# Side-chain substitutions in a minibinder against a bacterial transcriptional regulator

The target was a bacterial transcriptional regulator.

Target sequence: MPALEKKYFKELYPLKAIHNDEDYRYALKSMESVFDETDGRLAEYAETLAILIEYYEDAHFQINEEDGVEILKFLMDQNNLKQKDIVGIIGGKSTVSEVLSGKRPLNLHHIKALSEKFNVKMSTFV

Starting binder sequence: MVSVKALLKLGGETAFEILENAVENTEKRIEESGEITEEQEELIEELKKILRKFYKLYRKGLGRSPEAVEALEKFLKILEKLKKQ

All structures and effects described here were predicted by computation at the binding interface, and none was measured.

## The surface around the target's Phe74 and Ile63

The first variant had proline in place of the binder's Ala22, a second-helix residue lying against the target's Phe74 and Gln78. It was predicted to be a far looser binder than the baseline, the starting design. No reliable complex emerged. Proline lacks the backbone hydrogen a helix needs, and probably distorted this one.

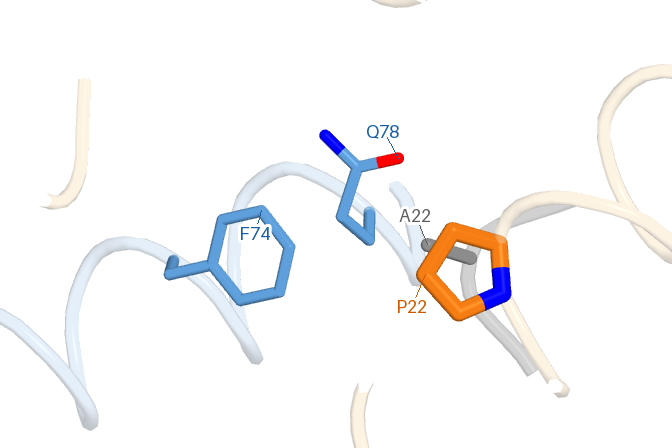
Proline in place of Ala22 beside the target's Phe74 and Gln78, with the old side chain gray, the new one orange and target residues blue. Only one of the repeated predictions is pictured each time, with dashes for its possible hydrogen bonds; the discussion ignores those that don't recur across predictions.

The next variant had isoleucine in place of Val2 and leucine in place of Ala6. Val2 had touched the target's Glu70, Ile71 and Phe74, while Ala6, in the first helix, only grazed Ile63, Asp67, Glu70 and Ile71. Predicted affinity increased, and this variant became the baseline. Leu6 rested against the target's Asp67, Glu70 and Ile71, and Ile2 kept only Phe74. The binder's Glu13 gained a salt bridge to the target's Lys121, although a hydrogen bond to Glu70 and some packing on Phe74 were lost. Leucine may have filled space that alanine left empty, but neither substitution was tested alone.

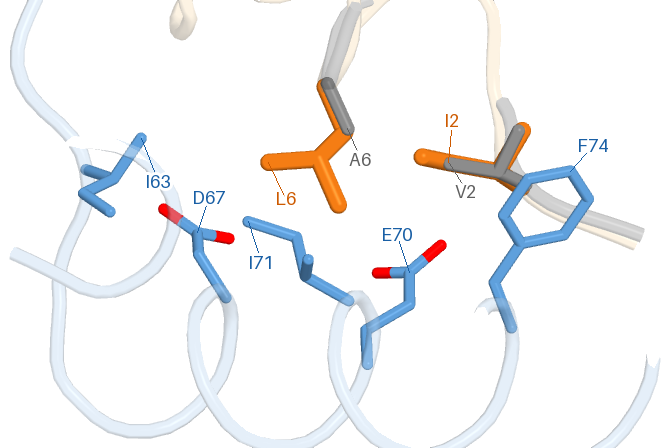
Isoleucine in place of Val2 and leucine in place of Ala6, with the target's Ile63, Asp67, Glu70, Ile71 and Phe74.

Methionine in place of Lys9 was then paired with glutamine in place of Leu62. Lys9 had lain against the target's Ile63 and formed a salt bridge with Asp67, and the loop residue Leu62 had contacted the target's Leu28, Met31, Glu32 and Phe35. Versus the baseline, the pair was predicted to bind far worse. The model found no dependable placement. Losing the charge or putting a polar amide on a largely hydrophobic patch could each have been responsible.

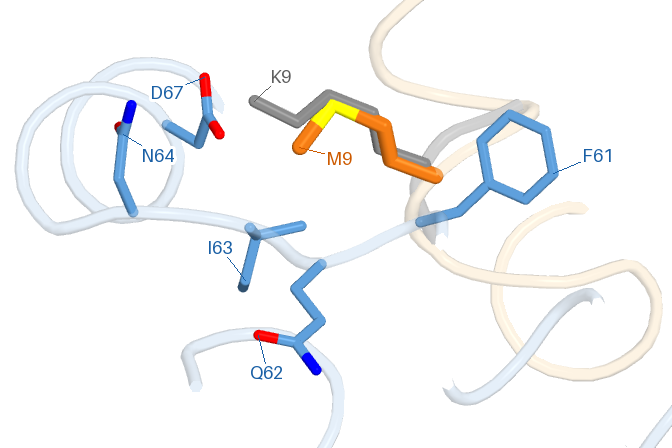
Methionine in place of Lys9, overlaid on the earlier design's pose near the target's Ile63 and Asp67.

Another variant had arginine in place of Lys9 and tyrosine in place of Glu13, the residues bridging to the target's Asp67 and Lys121, respectively. Its computed affinity trailed the baseline's by a wide margin. The binding mode was uncertain. Arginine preserved the positive charge, so its bulkier tip or the loss of the Glu13 carboxylate was the likelier cause.

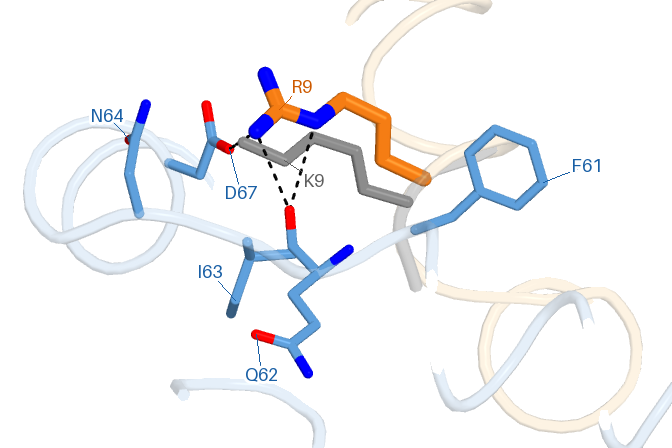
Arginine in place of Lys9, near the target's Ile63 and Asp67.

## The binder's loop and the target's Phe35 and Ile53

Proline in place of Gly61 was evaluated with lysine in place of Arg64, both in the loop after the third helix. Gly61 had brushed the target's Leu28, Ala50, Ile53 and Glu57, while Arg64 had lain against Phe61 and Glu57, forming a salt bridge with the latter. The result was a much looser binder in the model. With no trustworthy complex, a stiffened loop and a shortened basic side chain both remained possible explanations.

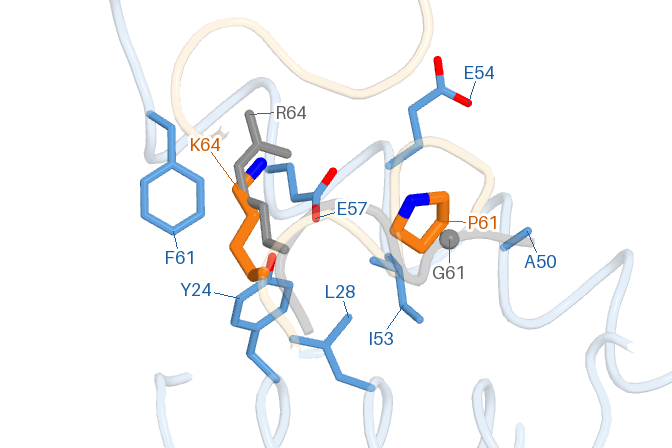
Proline in place of Gly61 and lysine in place of Arg64, near the target's Leu28, Ile53, Glu57 and Phe61.

The following variant had tryptophan in place of Glu17 and valine in place of Lys60. Glu17 had paired with the target's Lys121. Lys60, at the end of the third helix, had touched the target's Met31 and Phe35 and hydrogen-bonded to the backbone of Phe35 and Glu37. Predicted affinity decreased sharply. The binder could not be placed with confidence, perhaps because neither new side chain could reproduce its predecessor's polar contacts.

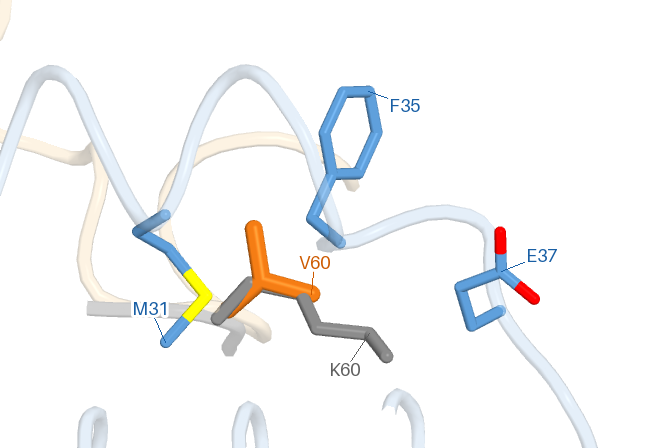
Valine in place of Lys60, with the target's Met31, Phe35 and Glu37.

Isoleucine in place of Gly61, which had only skimmed the target around Ile53, was tested alone. This variant was predicted to bind far worse than the baseline. It yielded no credible complex. The position probably had little room for a side chain, or required a backbone turn that glycine makes most easily.

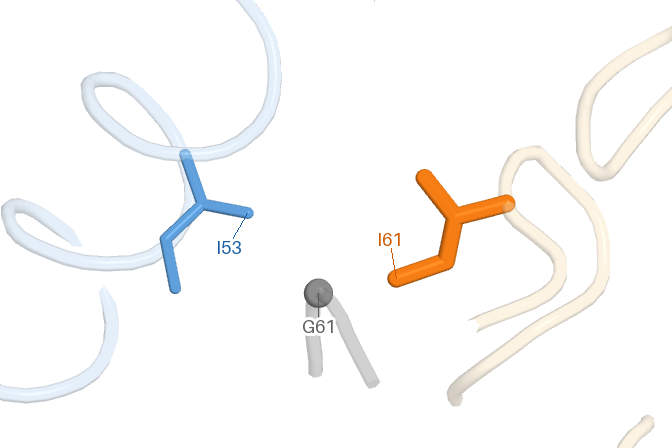
Isoleucine in place of Gly61, overlaid on the earlier design's pose beside the target's Ile53.

Arginine in place of Lys60 changed the residue that met the target's Met31, Phe35 and Glu37. The predicted affinity roughly equalled that of the baseline, which was retained. Arg60 lost the Met31 contact but kept both the packing on Phe35 and the backbone hydrogen bonds. Either long, basic side chain apparently served.

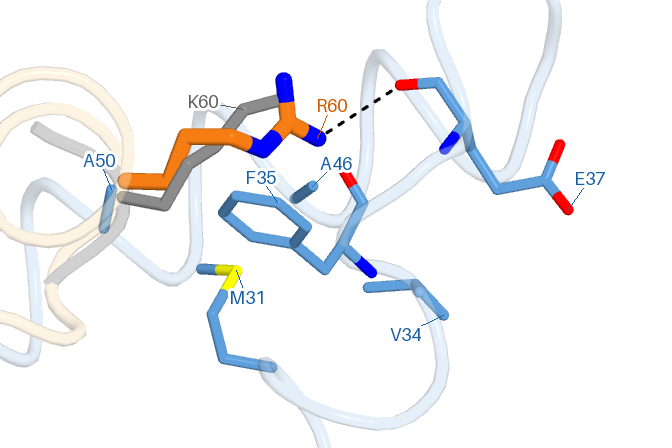
Arginine in place of Lys60, with the target's Met31, Phe35 and Glu37.

Tryptophan in place of the same Lys60 was combined with leucine in place of Met1, which had rested on the target's Phe74. The model gave a looser binder than the baseline. Trp60 lay against the target's Phe35, Ala46 and Glu47 without the backbone hydrogen bonds, and Leu1 only grazed Glu70 and Phe74. Either loss may have outweighed a new salt bridge between the binder's Lys56 and the target's Asp36.

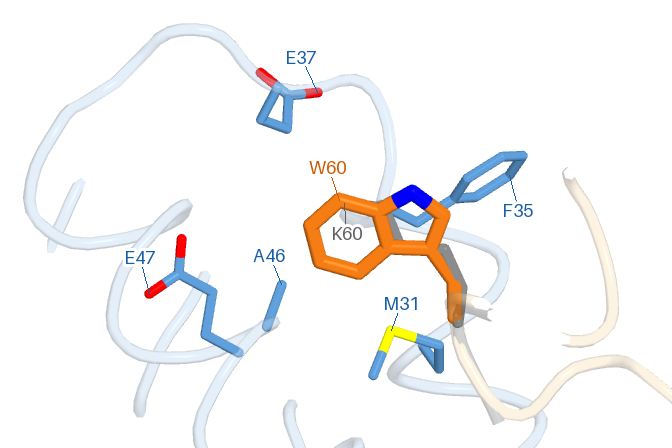
Tryptophan in place of Lys60, with the target's Phe35, Glu37, Ala46 and Glu47.

Isoleucine in place of Leu57, a third-helix residue touching the target's Phe35, came with leucine in place of Gly61, near the target's Ile53. Computed affinity fell steeply. No convincing complex formed. This agreed with the apparent need for glycine at position 61, although branching close to the backbone at position 57 may have contributed.

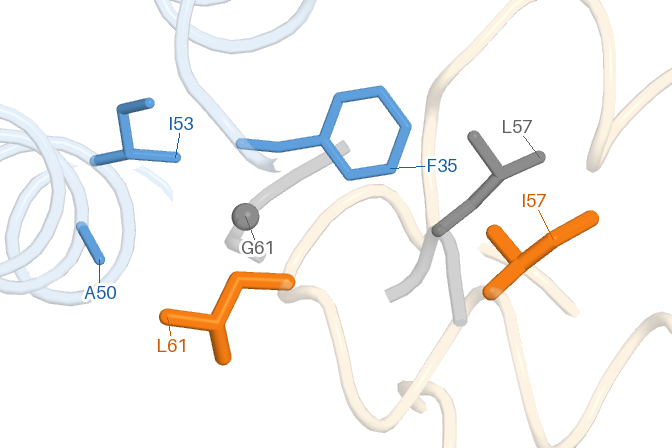
Isoleucine in place of Leu57 and leucine in place of Gly61, with the target's Phe35, Ala50 and Ile53.

## The target's Asp67 to Gln78 helix and neighbouring sites

Valine in place of Leu6, which contacted the target's Asp67, Glu70 and Ile71, was paired with lysine in place of Glu45, which had no steady contact. The variant was predicted to bind about as well as the baseline and was not carried forward. Val6 reached the same target residues, suggesting that a smaller aliphatic group sufficed, and Lys45 stayed out of the interface. The binder's Ser3 and Ala22 regained contacts with the target's Glu70 and Phe74, while Lys9 lost its packing on Ile63.

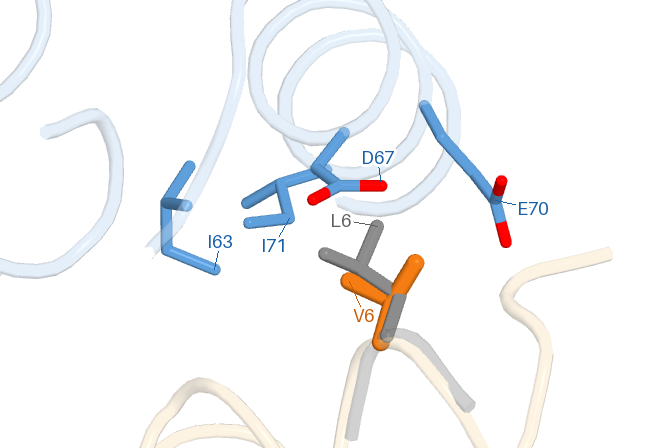
Valine in place of Leu6, with the target's Ile63, Asp67, Glu70 and Ile71.

Isoleucine in place of Ala22, which touched the target's Gln78, accompanied leucine in place of Lys60, the hydrogen-bond donor to the target's Phe35 and Glu37 backbone. The expected affinity fell far short of the baseline's. The complex was poorly defined. Isoleucine may have crowded position 22, and leucine could not supply the hydrogen bonds.

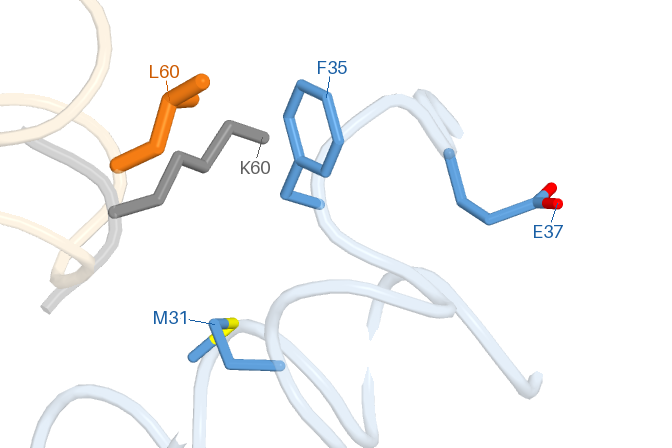
Leucine in place of Lys60, with the target's Met31, Phe35 and Glu37.

Tyrosine in place of Ile2, on the target's Phe74, was evaluated with serine in place of Lys9, the partner of the target's Ile63 and Asp67. The predicted result was a far looser binder. No reliable arrangement was found. Serine lacked lysine's reach and charge, though the large ring at position 2 might also have interfered.

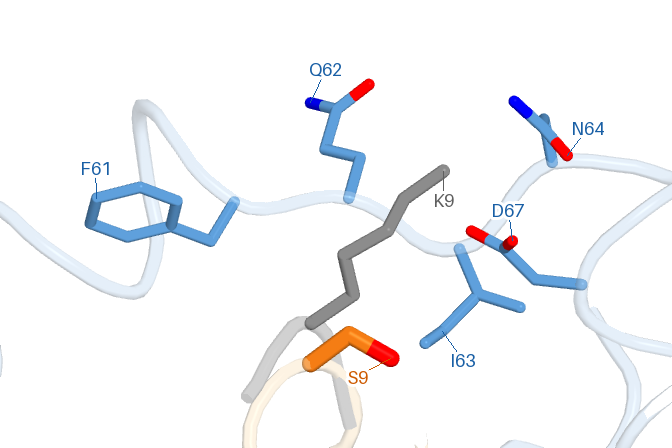
Serine in place of Lys9, near the target's Ile63 and Asp67.

Glutamate in place of Met1 and lysine in place of Glu17 altered residues that had met the target's Phe74 and Lys121, respectively. Modelled affinity decreased greatly. The binder's position was again uncertain. A charge beside the aromatic ring, or repulsion between the two lysines, could have accounted for this.

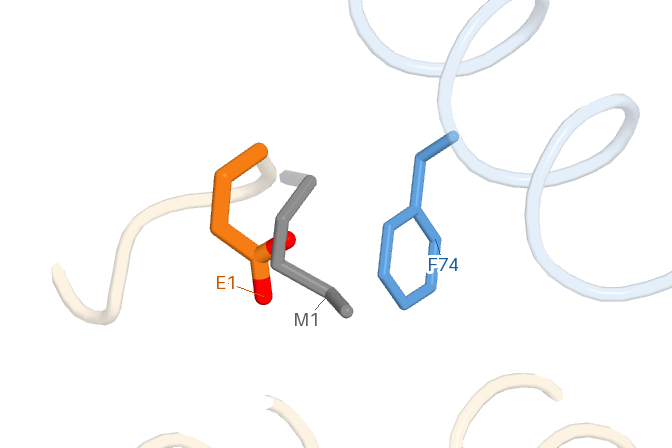
Glutamate in place of Met1, beside the target's Phe74.

## The target's Gln78, Phe35 and Lys121

Tryptophan in place of Thr26, which had just reached the target's Gln78 from the second helix, was combined with lysine in place of the binder's Glu67, which had no steady contact. The pair was predicted to bind better and became the baseline. Trp26 hydrogen-bonded to Gln78, and Lys67 lightly touched the target's Glu32. The binder's Glu17, Ile18 and Leu19 gained packing on the target's Lys121, Leu75 and Phe74, respectively. A better-seated helix or a more complementary charge near Glu32 may have helped; the two substitutions were not separated.

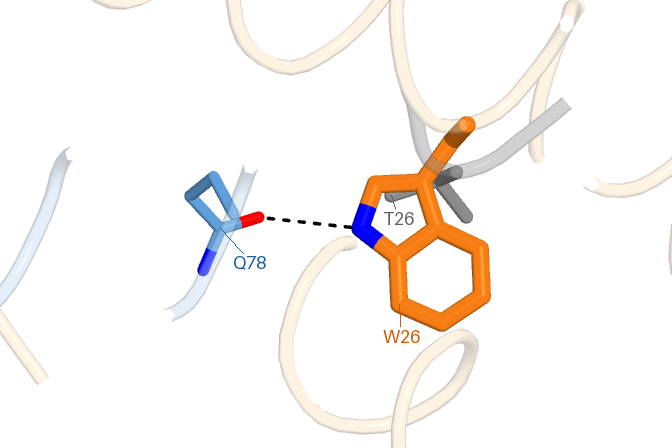
Tryptophan in place of Thr26, beside the target's Gln78.

Arginine in place of Lys60 was tested again on this baseline, where the lysine only lay against the target's Phe35. The computed affinity approximately matched the baseline's, and lysine stayed. Arg60 kept that contact and added a hydrogen bond to the Phe35 backbone, so the extra bond evidently brought no net advantage.

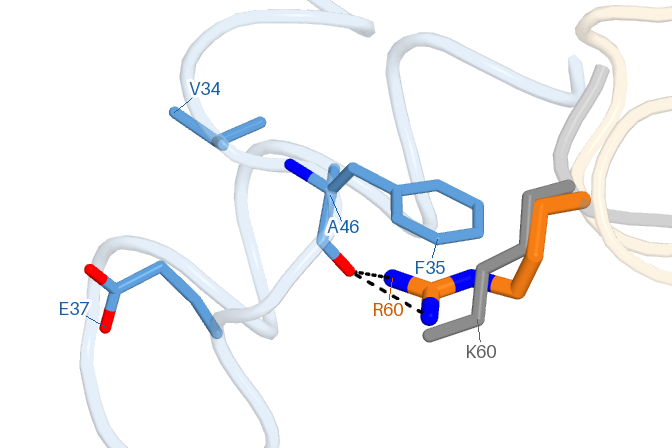
Arginine in place of Lys60, with the target's Val34, Phe35, Glu37 and Ala46.

Aspartate in place of Thr14 changed a second-helix residue that had rested on the target's Thr124. The variant was predicted to be a tighter binder and became the baseline. Asp14 formed a salt bridge with the target's Lys121 and both touched and hydrogen-bonded to Ser123. The binder's Asn21 gained packing on the target's Leu75, while Leu6 and Ser65 lost contacts with the target's Glu70 and Glu32. The carboxylate probably suited this basic, polar site better than threonine had.

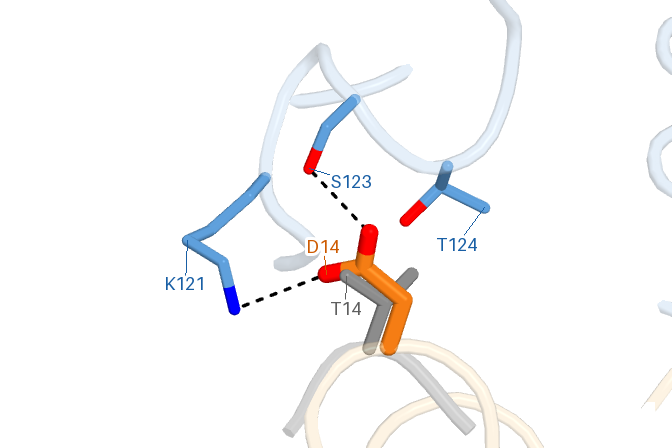
Aspartate in place of Thr14, with the target's Lys121, Ser123 and Thr124.

## The interface as a whole

The best design carried the substitutions Ile2, Leu6, Asp14, Trp26 and Lys67. Its interface was confidently modelled, and it was predicted to bind far better than the starting design.

Final binder sequence: MISVKLLLKLGGEDAFEILENAVENWEKRIEESGEITEEQEELIEELKKILRKFYKLYRKGLGRSPKAVEALEKFLKILEKLKKQ

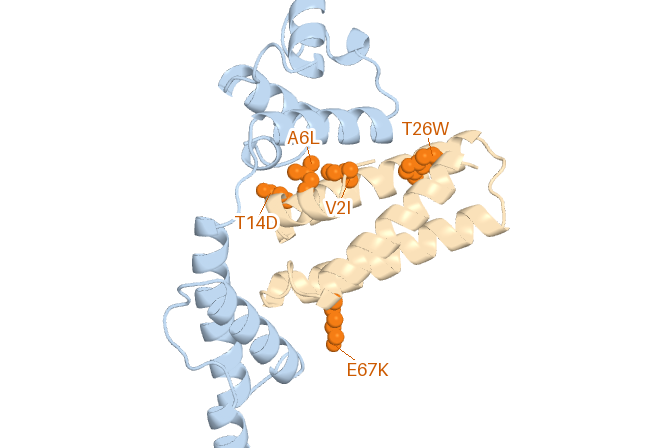
The final complex, with the target pale blue, the binder pale orange and side chains differing from the start as orange spheres.

The predictions favored hydrophobic cover for the target's Ile63, Ile71, Phe74 and Leu75, supplied by the binder's Met1, Ile2, Leu6, Leu10, Ile18, Leu19 and Leu79, with valine apparently adequate at position 6. On the other side, the binder's Leu57 and Leu62 covered the target's Phe35, beside a long, basic residue at position 60.

Around these patches, the predictions favored complementary polar groups. The binder's acidic residues at 13, 14 and 17 surrounded the target's Lys121, and its Lys9, Arg64 and Lys83 paired with the target's Asp67, Glu57 and Asp77. The binder's Asn21, Asn25, Trp26 and Arg29 hydrogen-bonded along the target's Gln78 and Asn79.

The clearest things to avoid in the binder were proline at position 22 and a bulky residue in place of Gly61. Replacing Lys9, removing the acid at 13 or 17, or making position 60 hydrophobic also went with weaker predicted binding, though always alongside another substitution.